Antibody substitutions at an acylphosphatase interface

The target is an acylphosphatase from Tropicimonas, possibly a single domain of the protein: MEWDVVKVRVHGRVQGVGYRAWCREEAAVRGLNGWVRNESDGSVTVLIAGPTSTVAEMARLLEHGPSAARVTEVESAHHSGKVAQGFRIEL

The starting binder is an antibody Fv, with each chain numbered sequentially: VH: EVQLVESGGGLVQPGGSLRLSCAASGFTFSRYLMHWVRQAPGKGLEWVAYIRPRRGETYYADSVKGRFTISADTSKNTAYLQMNSLRAEDTAVYYCARSLGLFEFFFGTLGYWGQGTLVTVSS VL: DIQMTQSPSSLSASVGDRVTITCRASQSISNYLAWYQQKPGKAPKLLIYSTFVLESGVPSRFSGSRSGTDFTLTISSLQPEDFATYYCQQSYDYPSLTFGQGTKVEIK

Computed backbone of the complex, before any changes:
């Protein structure tokens, strides 16, 4: 089964807009594993793991974020480490 | 509100040259791949070229390599296709298209298309 | 070089029919398969990406499926606005992109 793990750094107006709560909800309903966290530079980092097509769908959502967000840039790379089951907000 | 508008098509003689433009709006231009796809009258779609504007990275279909040059001007949010040594088989509607998203696995999926511009290569 | 072979080249159908279009890749392309719809005189429109995922605004009567290197676009109940030409396209061999030759869906 094709499976993907993608680490994403999301820039723009993405903190203080409900991004992390929204991200966790969208990932959970899709059965994706990973986490989301705020970074000190104002960006948000997301790790998502799951079936390739589900990761692709979630990636499209991350480029837009919740209605209050304004995403200006996304940086991504494949991630080779293990990903615990479930999706959570990290500090 | 992604918009792509092609221009520059027209009638040109074999061996001639033509430059197409694709004016883009509604997105951060430098972050997406821009593609050209052509369609000969009554025929299917044929991918022609792409550019990654931020890096200047380009690739071409074998049918146009050495004759066509894709470029971009990020200050004008515009991609270009310089077509040289034109042949009758280059007659087509030329579409510009933007990659679906910002992730590498979307770079080859054509999420947004312009209306096309007709190039006719005829004596 | 990855060849994409669509079948049939054309078909006639009535409103309400279930329509299936097949696209075969000459080698494994994982889920890097998109479907486009094109109406006469118009640009293509993305319908499905990553084999299964409907683009925003695409009606749920459209679906994609896969068995190995065989990919299928299904329209569960054909509507008048669905008469068009459909193309599959692989992006696995990026930067080399290949379209199928197209399938024209015509009114019976």

The site spans a target helix, around Thr52 to His64, and the neighboring strands carrying Val6 and Thr72 to His78. At the start, heavy-chain CDR-H3 lays Phe103, Phe105 and Phe106 against this surface, while heavy-chain Arg31 and Arg54 form salt bridges with target Glu73. The light chain meets the helix and target Glu2. All structures and binding effects here are computational predictions, with no experimental measurements behind them. Each variant is compared with the parent sequence, meaning the best design up to that point.

Serine in place of heavy-chain Gly101, with glutamate in place of light-chain Ser30, gives a much poorer predicted binder. In the parent, Gly101 in CDR-H3 grazes target Glu63, and Ser30 in CDR-L1 rests against target Glu2. The variant has no reliable pose. Repulsion between the two glutamates is plausible, but the substitutions cannot be judged separately.

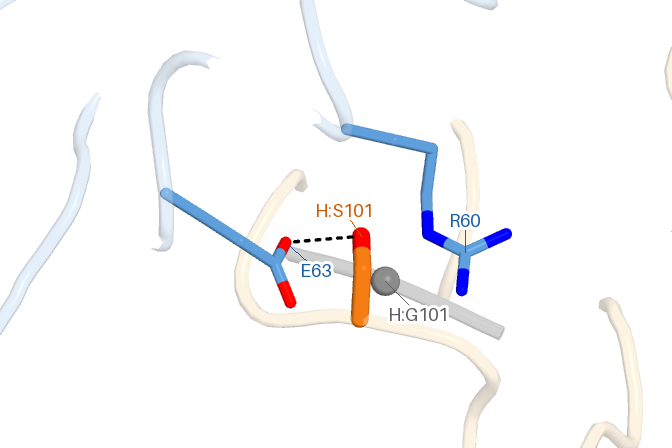
Serine in place of heavy-chain Gly101 near target Arg60 and Glu63, with the old side chain gray, the new one orange and target residues blue. Dashes in these pictures mark polar contacts in a single prediction; the text counts only contacts that most of the models share.

Proline in place of heavy-chain Gly101 and lysine in place of light-chain Tyr49 are strongly disfavored by the calculation. Tyr49, a framework residue, normally lies against target Ala56 and Arg60, but this variant cannot be placed with confidence. Lysine could bring like charges together at Arg60, and proline could restrict the CDR-H3 backbone.

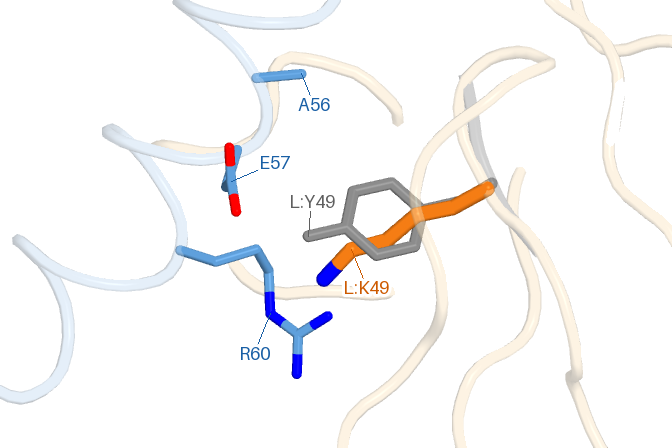
Lysine in place of light-chain Tyr49, overlaid on the parent pose, with target Ala56, Glu57 and Arg60.

With leucine in place of heavy-chain Phe105, predicted affinity is much higher. The phenylalanine covers target Ala56 and Ala59, whereas leucine keeps only Ala56. Heavy-chain Phe103 now also reaches target Leu62, and light-chain Ser50 loses its packing against target Ser53. A smaller hydrophobic side chain may let the loop settle more closely against the helix. This variant becomes the parent sequence.

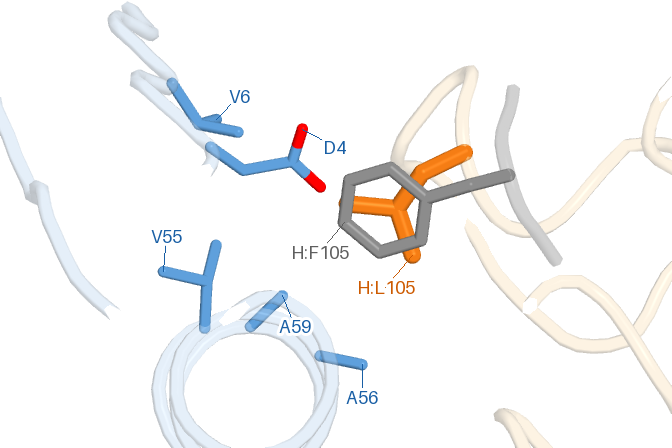
Leucine in place of heavy-chain Phe105, with target Asp4, Val6, Val55, Ala56 and Ala59.

A variant with tyrosine in place of heavy-chain Leu100 and arginine in place of heavy-chain Phe103 is a far poorer predicted binder. The parent's Leu100 leans on target Arg60, and its Phe103 sits among target Val6, Val8, Ala59, Leu62, Glu63 and Val74. No dependable pose emerges. Burying arginine in this largely nonpolar pocket could be costly, though the tyrosine may also contribute.

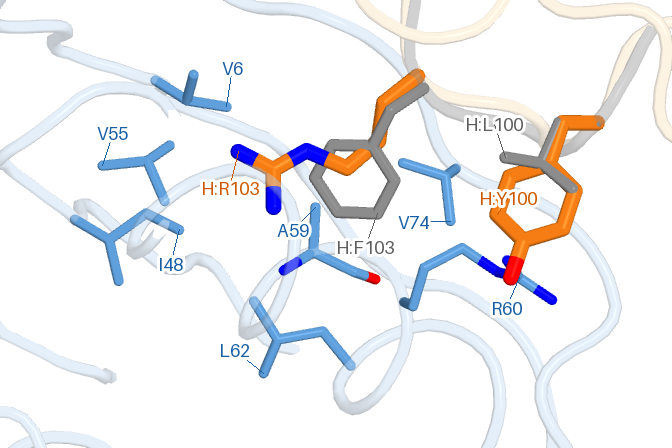
Arginine and tyrosine in place of heavy-chain Phe103 and Leu100, overlaid on the parent pose, with target Val6, Ala59, Arg60, Leu62 and Val74.

Predicted affinity is much lower with tyrosine in place of heavy-chain Arg31 and lysine in place of heavy-chain Leu102. Position 31, in CDR-H1, trades its salt bridge with target Glu73 for packing on target Thr72. Lys102 keeps the backbone hydrogen bond to target Glu63 and adds a bond to the target Val71 backbone, but loses leucine's packing on target Glu63, Glu73 and Val74. Heavy-chain Phe103 also leaves target Val6, and light-chain Tyr49 leaves target Arg60. The new contacts apparently fail to offset these losses.

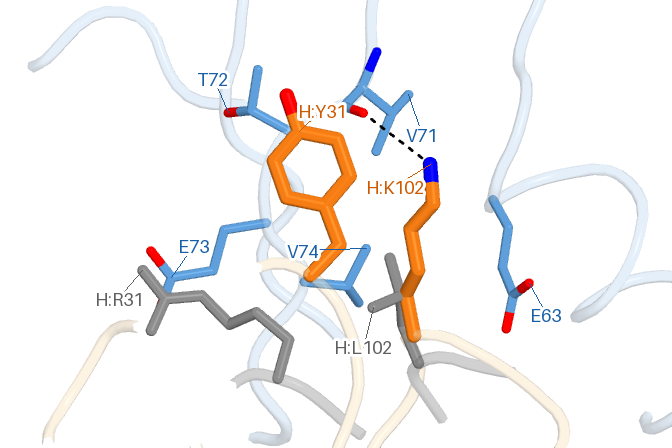
Lysine and tyrosine in place of heavy-chain Leu102 and Arg31, with target Glu63 and Val71 to Val74.

Isoleucine in place of heavy-chain Gly101, together with tyrosine in place of light-chain Asn31, is heavily disfavored by the calculation. Asn31 in CDR-L1 hydrogen-bonds to target Thr52 in the parent, while the variant's placement is too uncertain to assign contacts. Both substitutions add bulk, and either could crowd the interface.

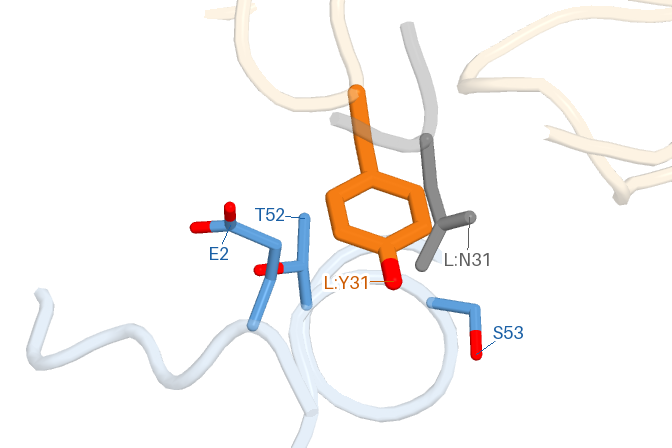
Tyrosine in place of light-chain Asn31, with target Glu2, Thr52 and Ser53.

Serine in place of heavy-chain Gly101 and tyrosine in place of heavy-chain Phe106 make a poorer predicted binder. Serine grazes target Glu63 as glycine does, but Tyr106 only brushes target Ala56 and Ala59, where phenylalanine rests on both and on target Arg60. The pose shifts: heavy-chain Arg52 replaces Arg31 in pairing with target Glu73, and heavy-chain Leu102 loses its backbone bond to target Glu63. The added hydroxyl may suit the alanine patch poorly, although the serine could also drive the shift.

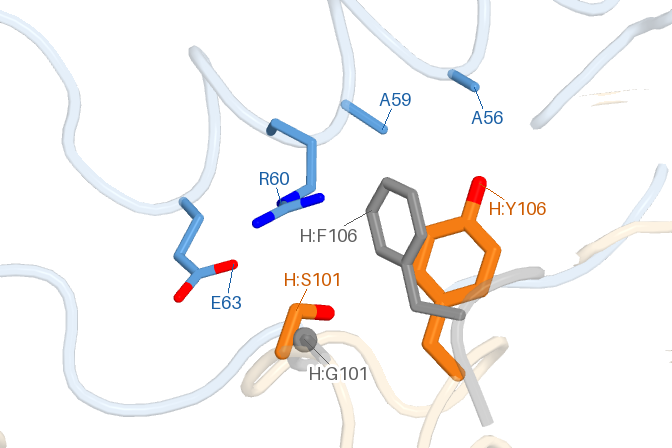
Tyrosine and serine in place of heavy-chain Phe106 and Gly101, with target Ala56, Ala59, Arg60 and Glu63.

With valine in place of heavy-chain Gly101 and phenylalanine in place of light-chain Ser50, predicted affinity is far lower. Ser50 in CDR-L2 hydrogen-bonds to target Ser53 through both backbone and side chain, and the variant finds no trustworthy pose. Phenylalanine cannot supply the side-chain bond, and branched valine may strain a loop shaped around glycine.

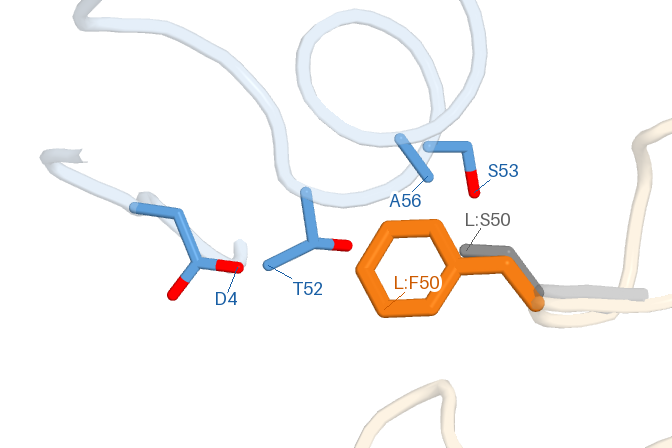
Phenylalanine in place of light-chain Ser50, overlaid on the parent pose, with target Asp4, Thr52, Ser53 and Ala56.

The calculation disfavors arginine in place of light-chain Tyr32 combined with aspartate in place of light-chain Tyr49. Tyr32 hydrogen-bonds to target Asp4, and Tyr49 lies on target Ala56 and Arg60, but neither replacement holds a steady contact. The new charges complement Asp4 and Arg60 on paper, which suggests that charge alone cannot replace the reach and packing of the rings.

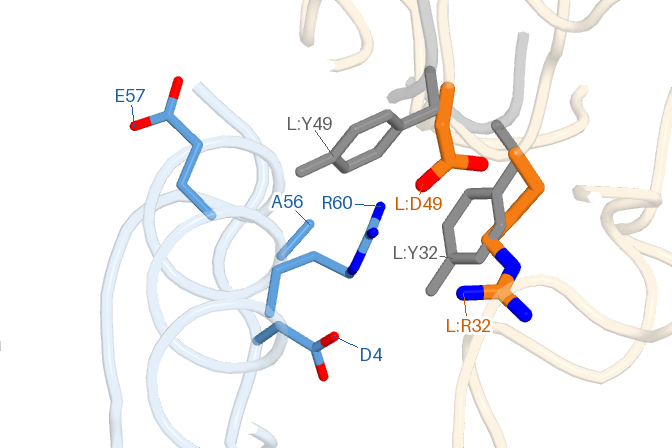
Aspartate and arginine in place of light-chain Tyr49 and Tyr32, with target Asp4, Ala56, Glu57 and Arg60.

Histidine in place of light-chain Asn31 yields a much poorer predicted binder. The hydrogen bond to target Thr52 gives way to simple packing, and heavy-chain Leu105 loses touch with target Ala56. Since this substitution comes alone, it suggests that the compact amide fits the start of the helix better than a ring does.

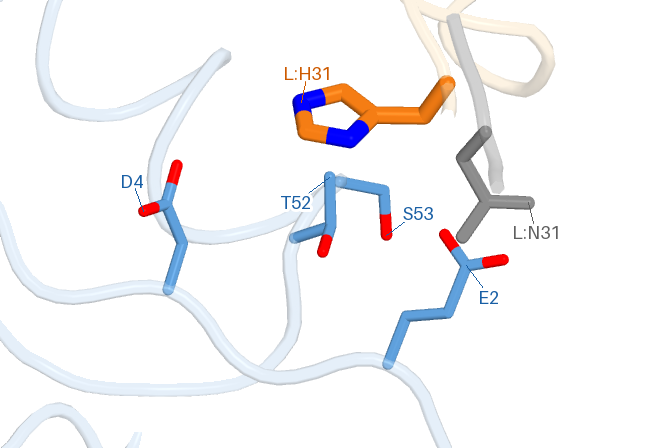
Histidine in place of light-chain Asn31, with target Glu2, Asp4, Thr52 and Ser53.

Serine in place of heavy-chain Arg31, with threonine in place of light-chain Ser30, gives a better predicted binder. Ser31 gives up the salt bridge with target Glu73 and hydrogen-bonds to the backbone of target Thr72, while heavy-chain Arg54 gains packing on Glu73. Thr30 rests against target Glu2, which serine only skims. Either closer fit could account for the gain, and both substitutions pass into the parent sequence.

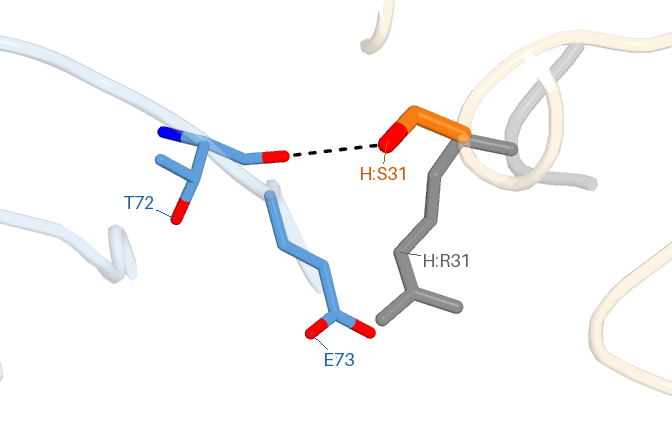
Serine in place of heavy-chain Arg31, with target Thr72 and Glu73.

Predicted affinity is lower with tyrosine in place of heavy-chain Ser31. The ring lies across target Thr72 and Glu73, but the bond to the Thr72 backbone disappears. Light-chain Asn31 also exchanges its hydrogen bond to target Thr52 for packing. At this strand edge, a short hydrogen bond seems worth more than added surface.

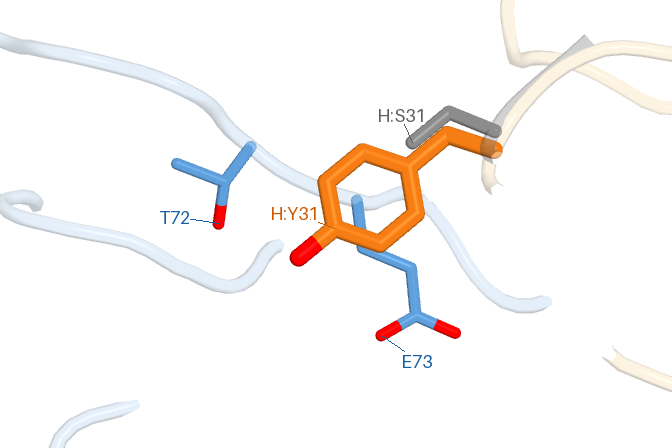
Tyrosine in place of heavy-chain Ser31, with target Thr72 and Glu73.

Lysine in place of heavy-chain Phe106 and tyrosine in place of light-chain Thr30 are strongly disfavored by the calculation. In the parent, Phe106 covers target Ala56, Ala59 and Arg60, and Thr30 meets target Glu2. The variant's pose is unresolved. Lysine would put a positive charge beside Arg60 and remove a flat nonpolar face, though crowding by the tyrosine is also possible.

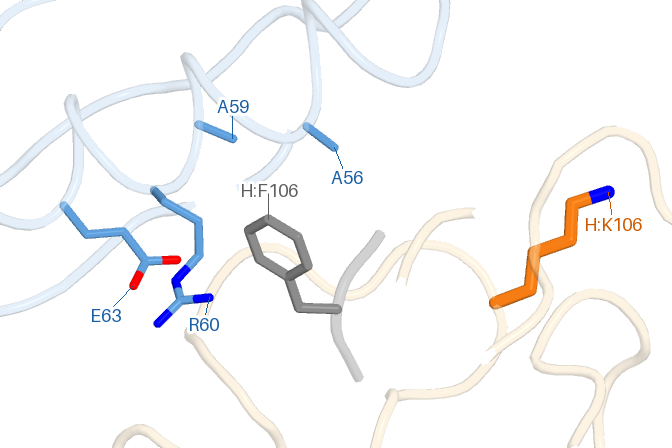
Lysine in place of heavy-chain Phe106, overlaid on the parent pose, with target Ala56, Ala59, Arg60 and Glu63.

With lysine in place of heavy-chain Leu102, predicted affinity is much lower. Lysine retains leucine's backbone bond to target Glu63 and its packing on target Glu63 and Val74, and adds a hydrogen bond to the target Val71 backbone. Heavy-chain Leu105 also gains target Val6. These contacts do not explain the drop; partial burial of the charge is one possibility.

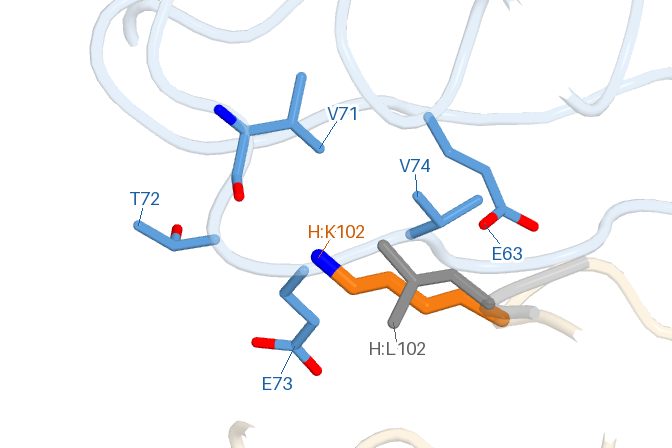
Lysine in place of heavy-chain Leu102, with target Glu63 and Val71 to Val74.

Lysine in place of heavy-chain Leu102 together with serine in place of heavy-chain Phe103 is favored by the calculation. Lys102 now hydrogen-bonds to the backbones of both target Glu63 and Val71. Ser103 gives up most of phenylalanine's pocket, hydrogen-bonding to target Glu63 and Ser76 and resting on target Val74 and Glu75. The pose shifts, and heavy-chain Arg52 and Arg55 take over from Arg54 in pairing with target Glu73. Because lysine alone is disfavored, the smaller neighbor probably allows an arrangement that satisfies its charge. Serine is untested alone, and the pair joins the parent sequence.

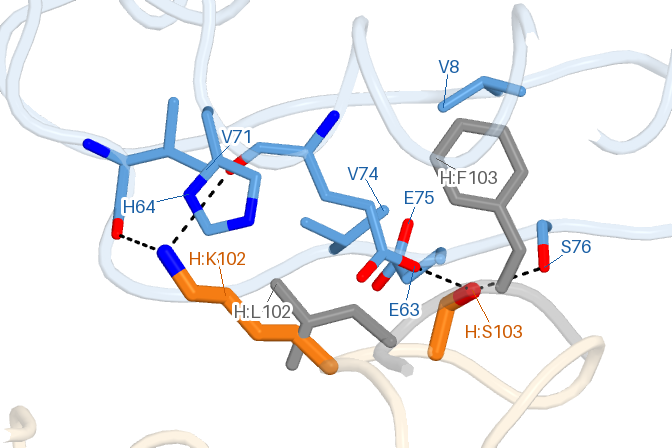
Serine and lysine in place of heavy-chain Phe103 and Leu102, with target Val8, Glu63, His64, Val71, Val74, Glu75 and Ser76.

Alanine in place of heavy-chain Ser31 and tyrosine in place of heavy-chain Leu100 make a poorer predicted binder. Alanine cannot keep serine's bond to the target Thr72 backbone. Tyr100 adds a hydrogen bond to target Arg60 while still packing on it, but light-chain Tyr49 and Glu55 lose their packing and salt bridge with that arginine. Either loss may outweigh the new bond.

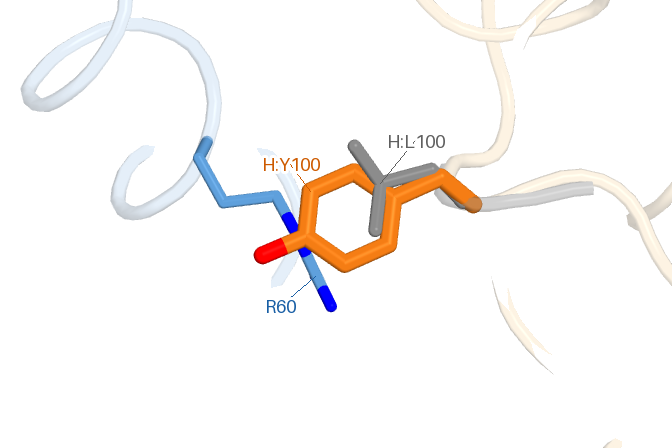
Tyrosine in place of heavy-chain Leu100, with target Arg60.

The best design carries heavy-chain Ser31, Lys102, Ser103 and Leu105 and light-chain Thr30. It is a much better predicted binder than the start, with a confidently modelled interface: VH: EVQLVESGGGLVQPGGSLRLSCAASGFTFSSYLMHWVRQAPGKGLEWVAYIRPRRGETYYADSVKGRFTISADTSKNTAYLQMNSLRAEDTAVYYCARSLGKSELFFGTLGYWGQGTLVTVSS VL: DIQMTQSPSSLSASVGDRVTITCRASQSITNYLAWYQQKPGKAPKLLIYSTFVLESGVPSRFSGSRSGTDFTLTISSLQPEDFATYYCQQSYDYPSLTFGQGTKVEIK

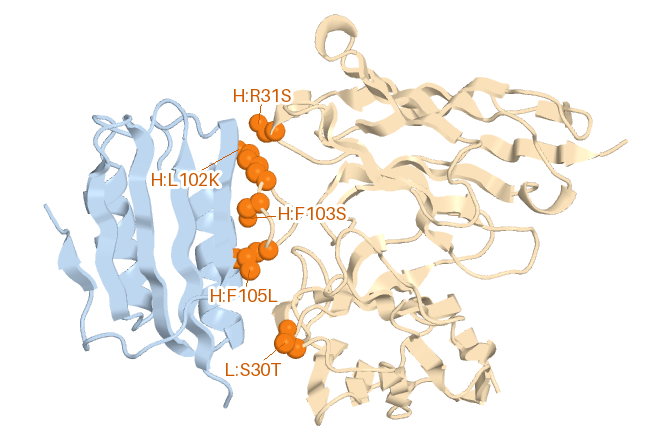
The final complex, with the target pale blue, the binder pale orange and side chains that differ from the start as orange spheres.

Along the target helix, the predictions favor nonpolar and aromatic packing backed by a salt bridge. Heavy-chain Phe106 covers target Ala59, Arg60 and Glu63, while heavy-chain Leu100 and light-chain Tyr49 and Glu55 surround Arg60. Leucine is preferred to phenylalanine at heavy-chain position 105, and ends up against target Val6, Ser76 and His78.

Along the target strand from Val71 to Ser76, they favor hydrogen-bonding side chains: serine at heavy-chain position 31, lysine at 102 paired with serine at 103, and CDR-H2 arginines facing target Glu73. On the light chain, they favor keeping small polar residues at positions 30, 31 and 50, and tyrosine at 32.

The predictions argue against tyrosine at heavy-chain position 31, histidine at light-chain position 31, and heavy-chain Lys102 beside Phe103. Variants that replace heavy-chain Gly101, Leu100 or Phe106, or light-chain Tyr49, are all disfavored too, though always with a second substitution present, so keeping those residues is the cautious choice.